The target is carbamoyl-phosphate synthase (glutamine-hydrolyzing) from Pseudomonadota.

Target sequence: MRSSPSHCRRRAAGKAALSGHDPAREGTVFVSVRNSDKEGIVPAVRHLLDQGFRVIATGGTQSYLAEQGLAVERVNKVAEGQPHIVDRIIDGDIALIFNTTEGWQSLLDSQSIRMAALASKVPYYTTAAASVAAAAAISAISPDRS

Starting antibody Fv, with heavy (HC) and light (LC) chains each numbered sequentially: VH: QVQLQQSDAELVKPGASVKISCKASGYDIRWDSIHWVKQKPEQGLEWIGYIIPLDDDIKYNEKFKGKATLTADKSSSTAYMQLNSLTSEDSAVYFCKMYTRSYWGQGTTLTVSS VL: DIVMTQSQKFMSTSLGNRVSVTCKASQNVSLLLAWFQQKPGQSPKTLIYSAFFRNSGVPDRFTGSGSGTDFTLTINNVQSEDLAEYFCQQEYGSPYTFGGGTKLEIK

Predicted starting complex, target first:
């Protein structure tokens, strides 16, 4: 898990440079969260949309976010066929991942996504709280989003 | 710079319809939701509804179902709200706003007068 | 409908002071609360969304706090341009209702 701020990270620009991970400043964010986290992820998604990111999500997460008035595109799970989220990660299309999916029904998809993110060096957050913190850190290092 | 420009003030008779436009410049409205808000001096602010132009997803405040119709034209980056069967209770300033980018239109004053 | 209550309709202050505008929801709205500033004859301006995210261009002397049912907008070092009406809005459940507003005045 990784939370952190990276730990540390942005709050300290020099630290972020030393850790080798700067928060993304633009791009597409993938969001897939368990039901108990759907409400809690909304502030992070809204903030990233405000900062100019695009957001894509799998089925139930996408439906929930759209019901909150958030413009989020749907992307397939691996099991739903290509093109799917792992294709997008491997292709370099994804800048950031918030994935808190739960239970054994989602486990295999989550493992594929996590492995693709590691191979592609995409930051990956596994709790709603860490995702909100990561979103907030992006605004701390992006002083102007015009 | 992102801006939302609304159509000009309207003076109309009871029973008429009006269509208020909300044009975005500097941003493609497909990637946000456009909300509409009614303001009367003594009644405060009321949320009317939203449209997400990406997939034409629309939600209305139940109070405004049948009164308001929300549409969007993605090619011109313009959202619209039509108000039907106007009465004096519809006289207000109407605002559009982008939800996530937090830009507001300048408002459109509607006066319904017999 | 979720009722949003701003119990003080008017607040008076002096330049440089710290003020807190409160907003209470009739039920849990999580962090899904926005704050707006409106001056006469103008459209609202978003100050804070999701309880604590400051909108672009809003000075850092505006901060938001709270969650659930109790929310606060704090204005530190009040300036003359802060004299306005402040509204909260819950964005948790349709219809997305507003508070009644709090007018900030100088003594």
């Amino acid at each position: 898990m990784r939370s952190s701020p990276s730990h540390c990270r942005r709050r300290a620009a020099g630290k972020a440079a030393l850790s080798g991970h700067d928060p993304a400043r633009e791009g597409t964010v993938f969001v897939s969260v368990r039901n108990s986290d759907k409400e809690g992820i909304v502030p992070a998604v809204r903030h990233l949309l405000d900062q100019g990111f695009r957001v894509i999500a799998t089925g139930g997460t996408q439906s929930y976010l759209a019901e909150q008035g958030l413009a989020v595109e749907r992307v397939n799970k691996v099991a739903e066929g290509q093109p799917h989220i792992v294709d997008r990660i491997i292709d370099g299309d994804i800048a950031l991942i918030f994935n808190t999916t739960e239970g054994w029904q989602s486990l295999l998809d989550s493992q594929s996504i996590r492995m693709a993110a590691l191979a592609s060096k995409v930051p990956y957050y596994t709790t709603a709280a860490a995702s909100v913190a990561a979103a907030a850190a992006i605004s701390a290092i992006s002083p102007d989003r015009s | 710079q992102v801006q939302l420009q609304q159509s000009d003030a309207e003076l109309v008779k009871p029973g008429a319809s009006v269509k208020i436009s909300c044009k975005a410049s500097g941003y493609d409205i497909r990637w946000d939701s456009i909300h509409w808000v009614k303001q009367k001096p003594e009644q405060g602010l009321e949320w009317i509804g939203y449209i997400i132009p990406l997939d034409d997803d629309i939600k209305y405040n139940e109070k405004f179902k049948g009164k308001a119709t929300l549409t969007a034209d993605k090619s011109s980056s313009t959202a619209y709200m039509q108000l039907n069967s106007l009465t004096s209770e519809d006289s207000a300033v109407y605002f559009c706003k982008m939800y996530t980018r937090s830009y507001w239109g300048q408002g459109t004053t509607l006066t319904v007068s017999s | 409908d979720i009722v949003m209550t701003q119990s003080q309709k008017f607040m008076s202050t002096s330049l440089g002071n710290r003020v807190s505008v409160t907003c209470k929801a009739s039920q849990n709205v999580s962090l899904l609360l926005a704050w707006f500033q409106q001056k006469p004859g103008q459209s609202p301006k978003t100050l804070i969304y999701s309880a604590f995210f400051r909108n672009s261009g809003v000075p850092d002397r505006f901060t938001g706090s709270g969650s659930g049912t109790d929310f606060t907008l704090t204005i530190n070092n009040v300036q003359s341009e802060d004299l306005a009406e402040y509204f909260c809005q819950q964005e948790y459940g349709s219809p997305y209702t507003f508070g009644g507003g709090t007018k900030l005045e100088i003594k």

All structures and binding effects here are computer predictions, not measurements.

Does LC Y49T weaken or strengthen the predicted grip on the target? Neither, it is essentially unchanged. The framework tyrosine lies against target R46, H47 and D50, hydrogen-bonding to the last two. Threonine reaches only R46, so those bonds appear dispensable here. The start remains the best design so far, and each trial builds on and is compared with whichever design holds that place.

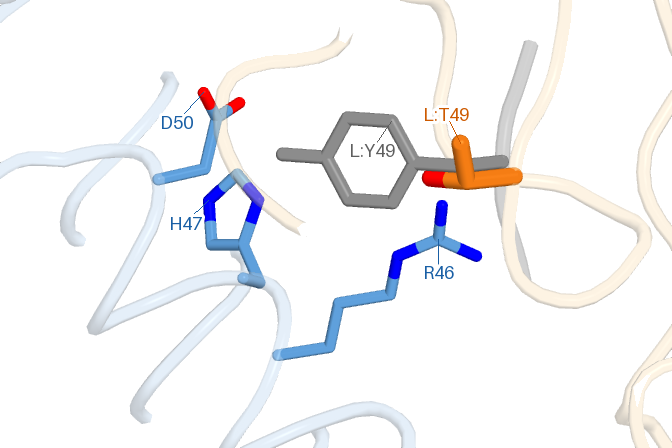
LC Y49T beside target R46, H47 and D50, with the old side chain gray, the new one orange and the target blue. The close-ups each come from a single predicted structure, whose polar contacts are dashed; only those that persist from model to model count as bonds in the text.

Is it true that LC Y49E, F53Q and Y96Q would leave binding unaffected? No, predicted binding drops sharply. The original rings meet target P43, R46, H47, D50 and A136, while LC Y96 hydrogen-bonds to the target's E67 backbone. The variant cannot be placed reliably. Lost aromatic surface and an acid near target D50 are plausible causes.

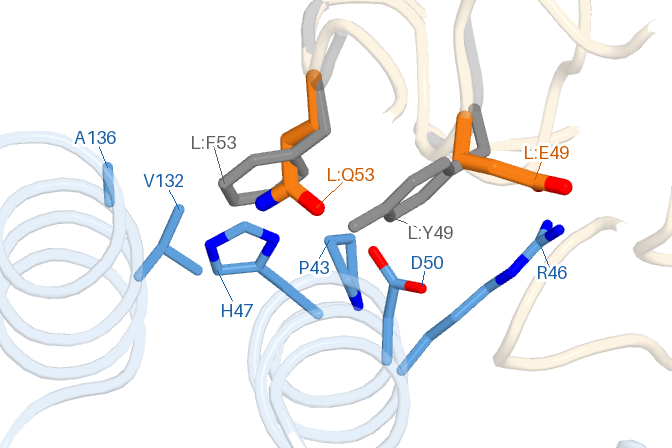
LC Y49E and F53Q, overlaid on the earlier pose, near target P43, R46, H47 and D50.

If I introduce HC I52L, does binding go down? No, it is predicted to go up. In CDR-H2, isoleucine touches target G69 and A71, and leucine adds A66 and L70. Branching farther from the backbone probably suits this nonpolar patch. HC L54 shifts onto target A71 and V72, and HC D55 gains a hydrogen bond to Q62, though bonds elsewhere are lost. This replacement is carried forward.

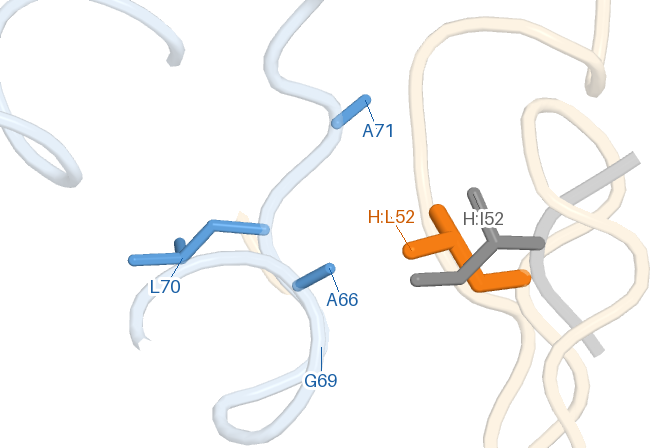
HC I52L beside target A66, G69, L70 and A71.

Do HC Y50W, HC L52V and LC Y49F weaken or strengthen the modelled grip? They weaken it greatly. Tryptophan loses the tyrosine's hydrogen bonds to the target backbone at A66, E67 and G69, and the shorter valine gives up A66 and L70. Phenylalanine keeps LC 49's packing without its hydrogen bonds. Since threonine shed those bonds harmlessly, the HC replacements are the likelier culprits.

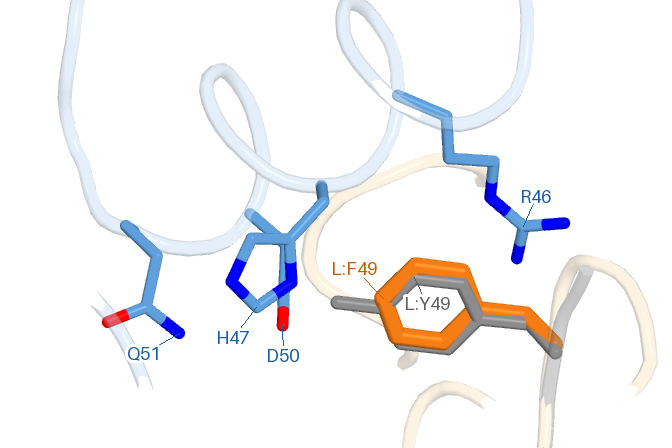
LC Y49F beside target R46, H47, D50 and Q51.

Would HC Y99R leave binding unaffected? No, predicted binding falls steeply. This CDR-H3 tyrosine rests against target R46, G69 and L70. Arginine keeps the main-chain hydrogen bond to R46 and adds a bond to the target's Q68 backbone. However, it loses the ring's packing and puts positive charge near R46, both probably costly.

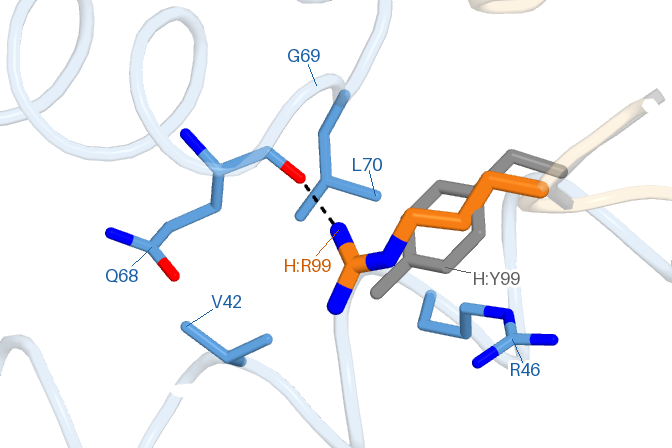
HC Y99R near target R46, Q68, G69 and L70.

If I introduce HC S33T, HC Y50E and LC L31G, does binding go down? Yes, it drops in the model. Threonine retains HC 33's hydrogen bond to the target's G69 backbone, but glutamate loses HC 50's backbone bonds and only grazes G69. Glycine gives up target P43, and HC L52 loses much of its packing. The cost cannot be assigned to one replacement.

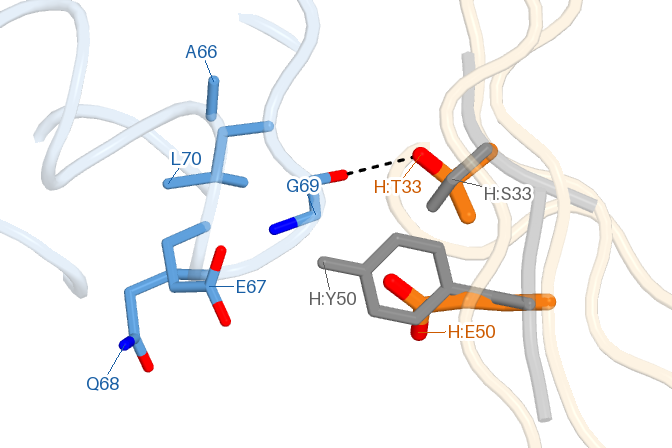
HC Y50E and S33T beside target residues A66 to L70.

Does HC Y99E weaken or strengthen the predicted grip? It weakens it severely, leaving no dependable binding arrangement. An acid might seem a natural partner for target R46, but both charges fare badly here. The position probably needs the ring's broad contact with R46, G69 and L70.

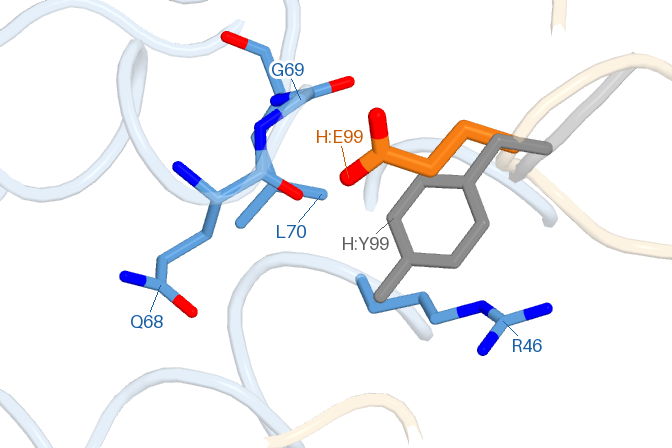
HC Y99E, overlaid on the earlier pose, near target R46, Q68, G69 and L70.

Is it true that HC R30I, HC D57L and LC S56R would leave binding unaffected? No, predicted binding rises. HC 30 merely brushes target A71 either way. At HC 57, leucine settles against target A66 and E67, which aspartate hardly reached, and removes an acid near E67. LC 56, in CDR-L2, trades a hydrogen bond to target R145 for a salt bridge and backbone hydrogen bond with D50. HC K59 and R101 also gain salt bridges, to target E67 and D50 respectively. Better charge matching may explain the gain, and all three replacements are carried forward without individual credit.

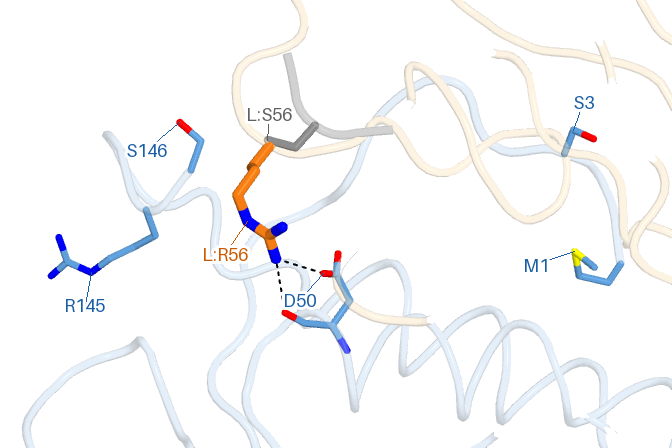
LC S56R near target D50, R145 and S146.

If I introduce HC T100V, does binding go down? No, it holds steady in the model. The similarly shaped valine keeps threonine's contacts with target R46 and L49 and adds D50, while HC R101 loses its packing there. The hydroxyl seems unnecessary, but the best design so far keeps threonine.

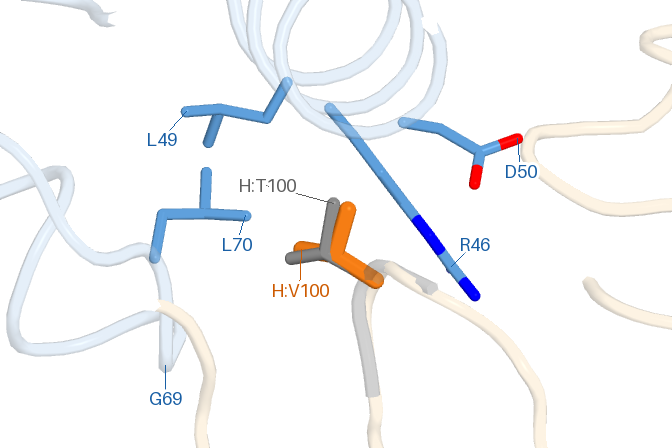
HC T100V beside target R46, L49 and D50.

Do HC L57F, HC R101G and LC R56K weaken or strengthen the predicted grip? They weaken it greatly. The binder sits differently, and none of the new residues keeps a lasting target contact. The leucine's packing against target A66 and E67 disappears, as do both arginines' salt bridges to D50, even though lysine preserves a positive charge.

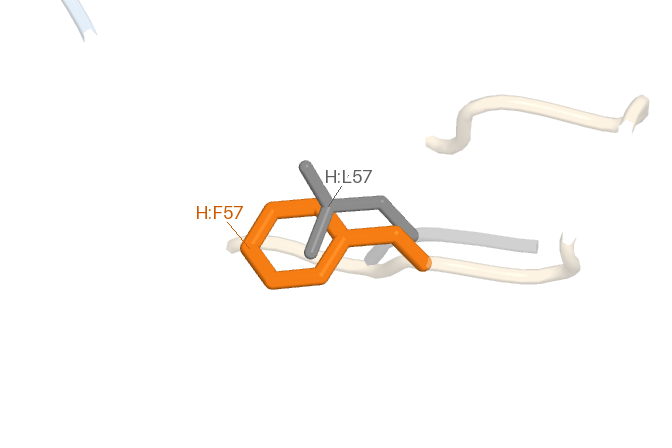
HC L57F, with the old binder overlaid on the new pose and no target residue close enough to draw.

Would HC L54A, HC R101Q and LC F52Y leave binding unaffected? No, predicted binding falls sharply, and the binder's placement becomes uncertain. Alanine is probably too short to cover target A71, V72 and E73 as leucine does, and glutamine cannot form a salt bridge with D50. LC F52 only skims target V132, so it is a less obvious suspect.

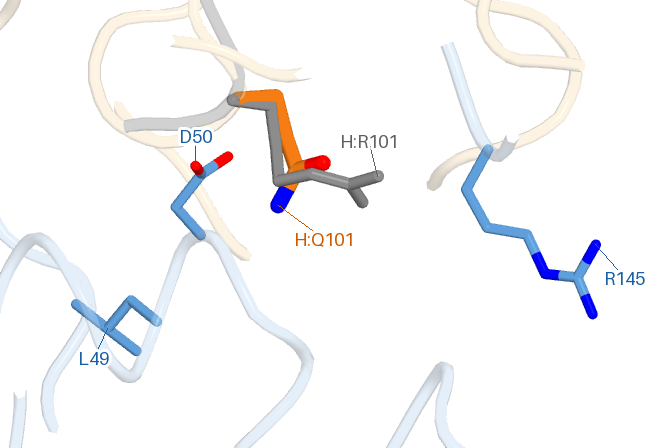
HC R101Q, overlaid on the earlier pose, near target L49, D50 and R145.

If I introduce HC S33I, D55Q and T100A, does binding go down? Yes, it drops steeply in the model, with no reliable fit. Isoleucine lacks the hydroxyl that serine offers the target's G69 backbone. Glutamine may disturb the hydrogen bond to target Q62, and alanine offers R46 and L49 less surface. Any of these could contribute.

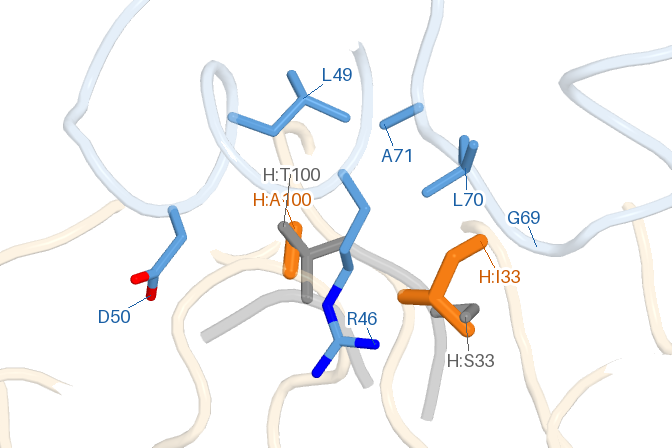
HC T100A and S33I near target R46, L49, G69 and L70.

Does HC S33Y alone weaken or strengthen the predicted grip? It weakens it greatly, and no trustworthy complex emerges. This CDR-H1 serine sits directly against target G69. Tyrosine also has a hydroxyl, but carries it on a large ring, which suggests the space is too tight.

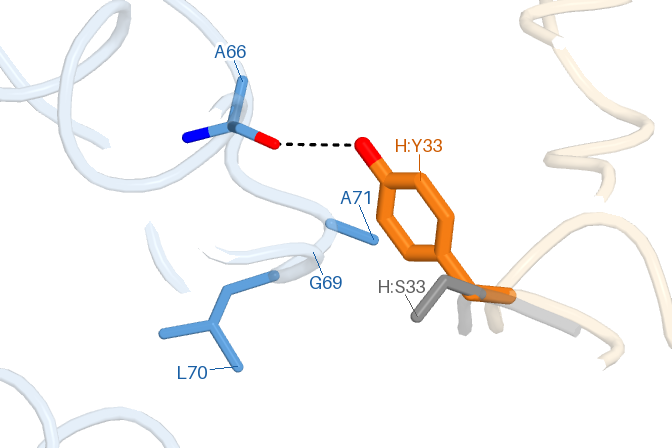
HC S33Y near target A66, G69, L70 and A71.

Is it true that HC Y27I, HC L57Y and LC R56I would leave binding unaffected? No, predicted binding drops a long way. HC 27 stays off the target, and tyrosine at HC 57 keeps target E67 but loses A66. Isoleucine abandons target D50 and only brushes R145. The salt bridges from HC K59 and R101 also vanish, so lost charge pairing is a plausible cause.

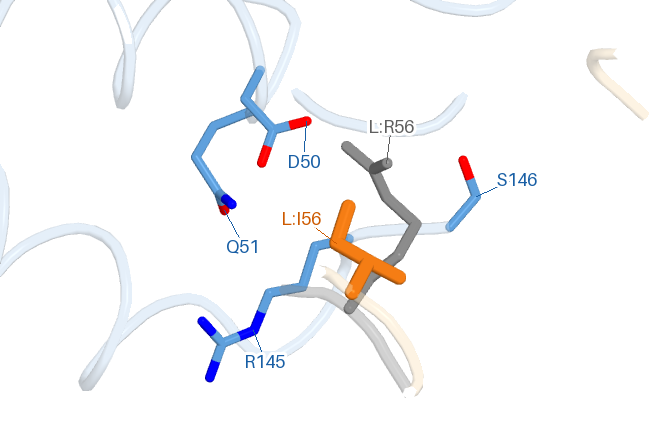
LC R56I near target D50, Q51, R145 and S146.

If I introduce HC Y27R, HC L52F and LC L31M, does binding go down? Yes, it is predicted to drop sharply. HC 27 again makes no lasting contact, and methionine still meets target P43. Phenylalanine keeps target A66, L70 and A71 but loses G69, while HC W31, L54 and T100 each lose some packing. The ring may be too bulky, though these modest shifts do not fully explain the drop.

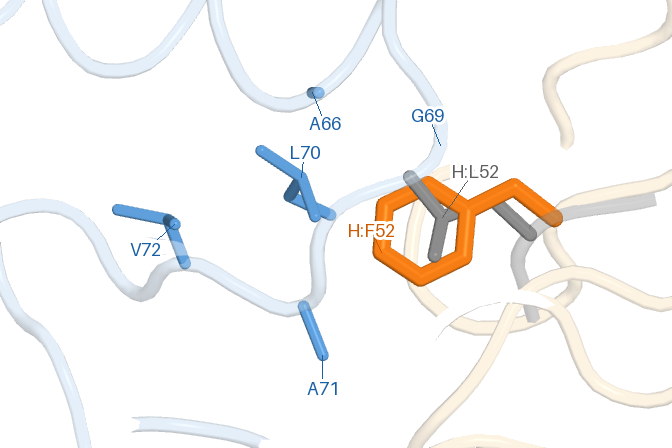
HC L52F beside target A66, G69, L70, A71 and V72.

The best design overall carries HC R30I, I52L and D57L with LC S56R, and is predicted to bind far better than the start.

Final sequence: VH: QVQLQQSDAELVKPGASVKISCKASGYDIIWDSIHWVKQKPEQGLEWIGYILPLDDLIKYNEKFKGKATLTADKSSSTAYMQLNSLTSEDSAVYFCKMYTRSYWGQGTTLTVSS VL: DIVMTQSQKFMSTSLGNRVSVTCKASQNVSLLLAWFQQKPGQSPKTLIYSAFFRNRGVPDRFTGSGSGTDFTLTINNVQSEDLAEYFCQQEYGSPYTFGGGTKLEIK

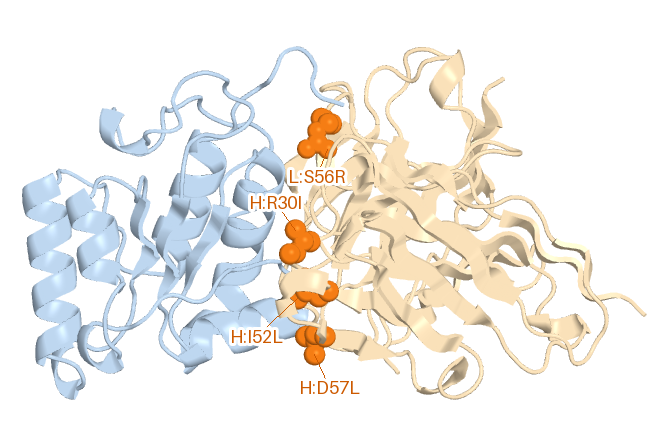
The final complex, with the target pale blue, the binder pale orange and side chains that differ from the start as orange spheres.

Along target A66 to E73, the predictions favor close nonpolar packing and hydrogen bonds to the backbone. That means leucine at HC 52, a small serine at HC 33 and tyrosine at HC 99, the positions best supported by single replacements. Combined trials also point to tyrosine at HC 50 and leucines at HC 54 and 57.

The acidic target residues appear to want positive partners: arginines at HC 101 and LC 56 for D50, and HC K59 for E67. In the final model, LC E91 pairs with target R46, LC Y92 hydrogen-bonds to E39, and LC L31, L32 and F53 cover P43. LC 49 tolerates threonine, and HC 100 tolerates valine.

The predictions disfavor either charge at HC 99 and bulk at HC 33. Less certainly, they warn against rings at HC 52 or 57 and against losing the salt bridges to target D50.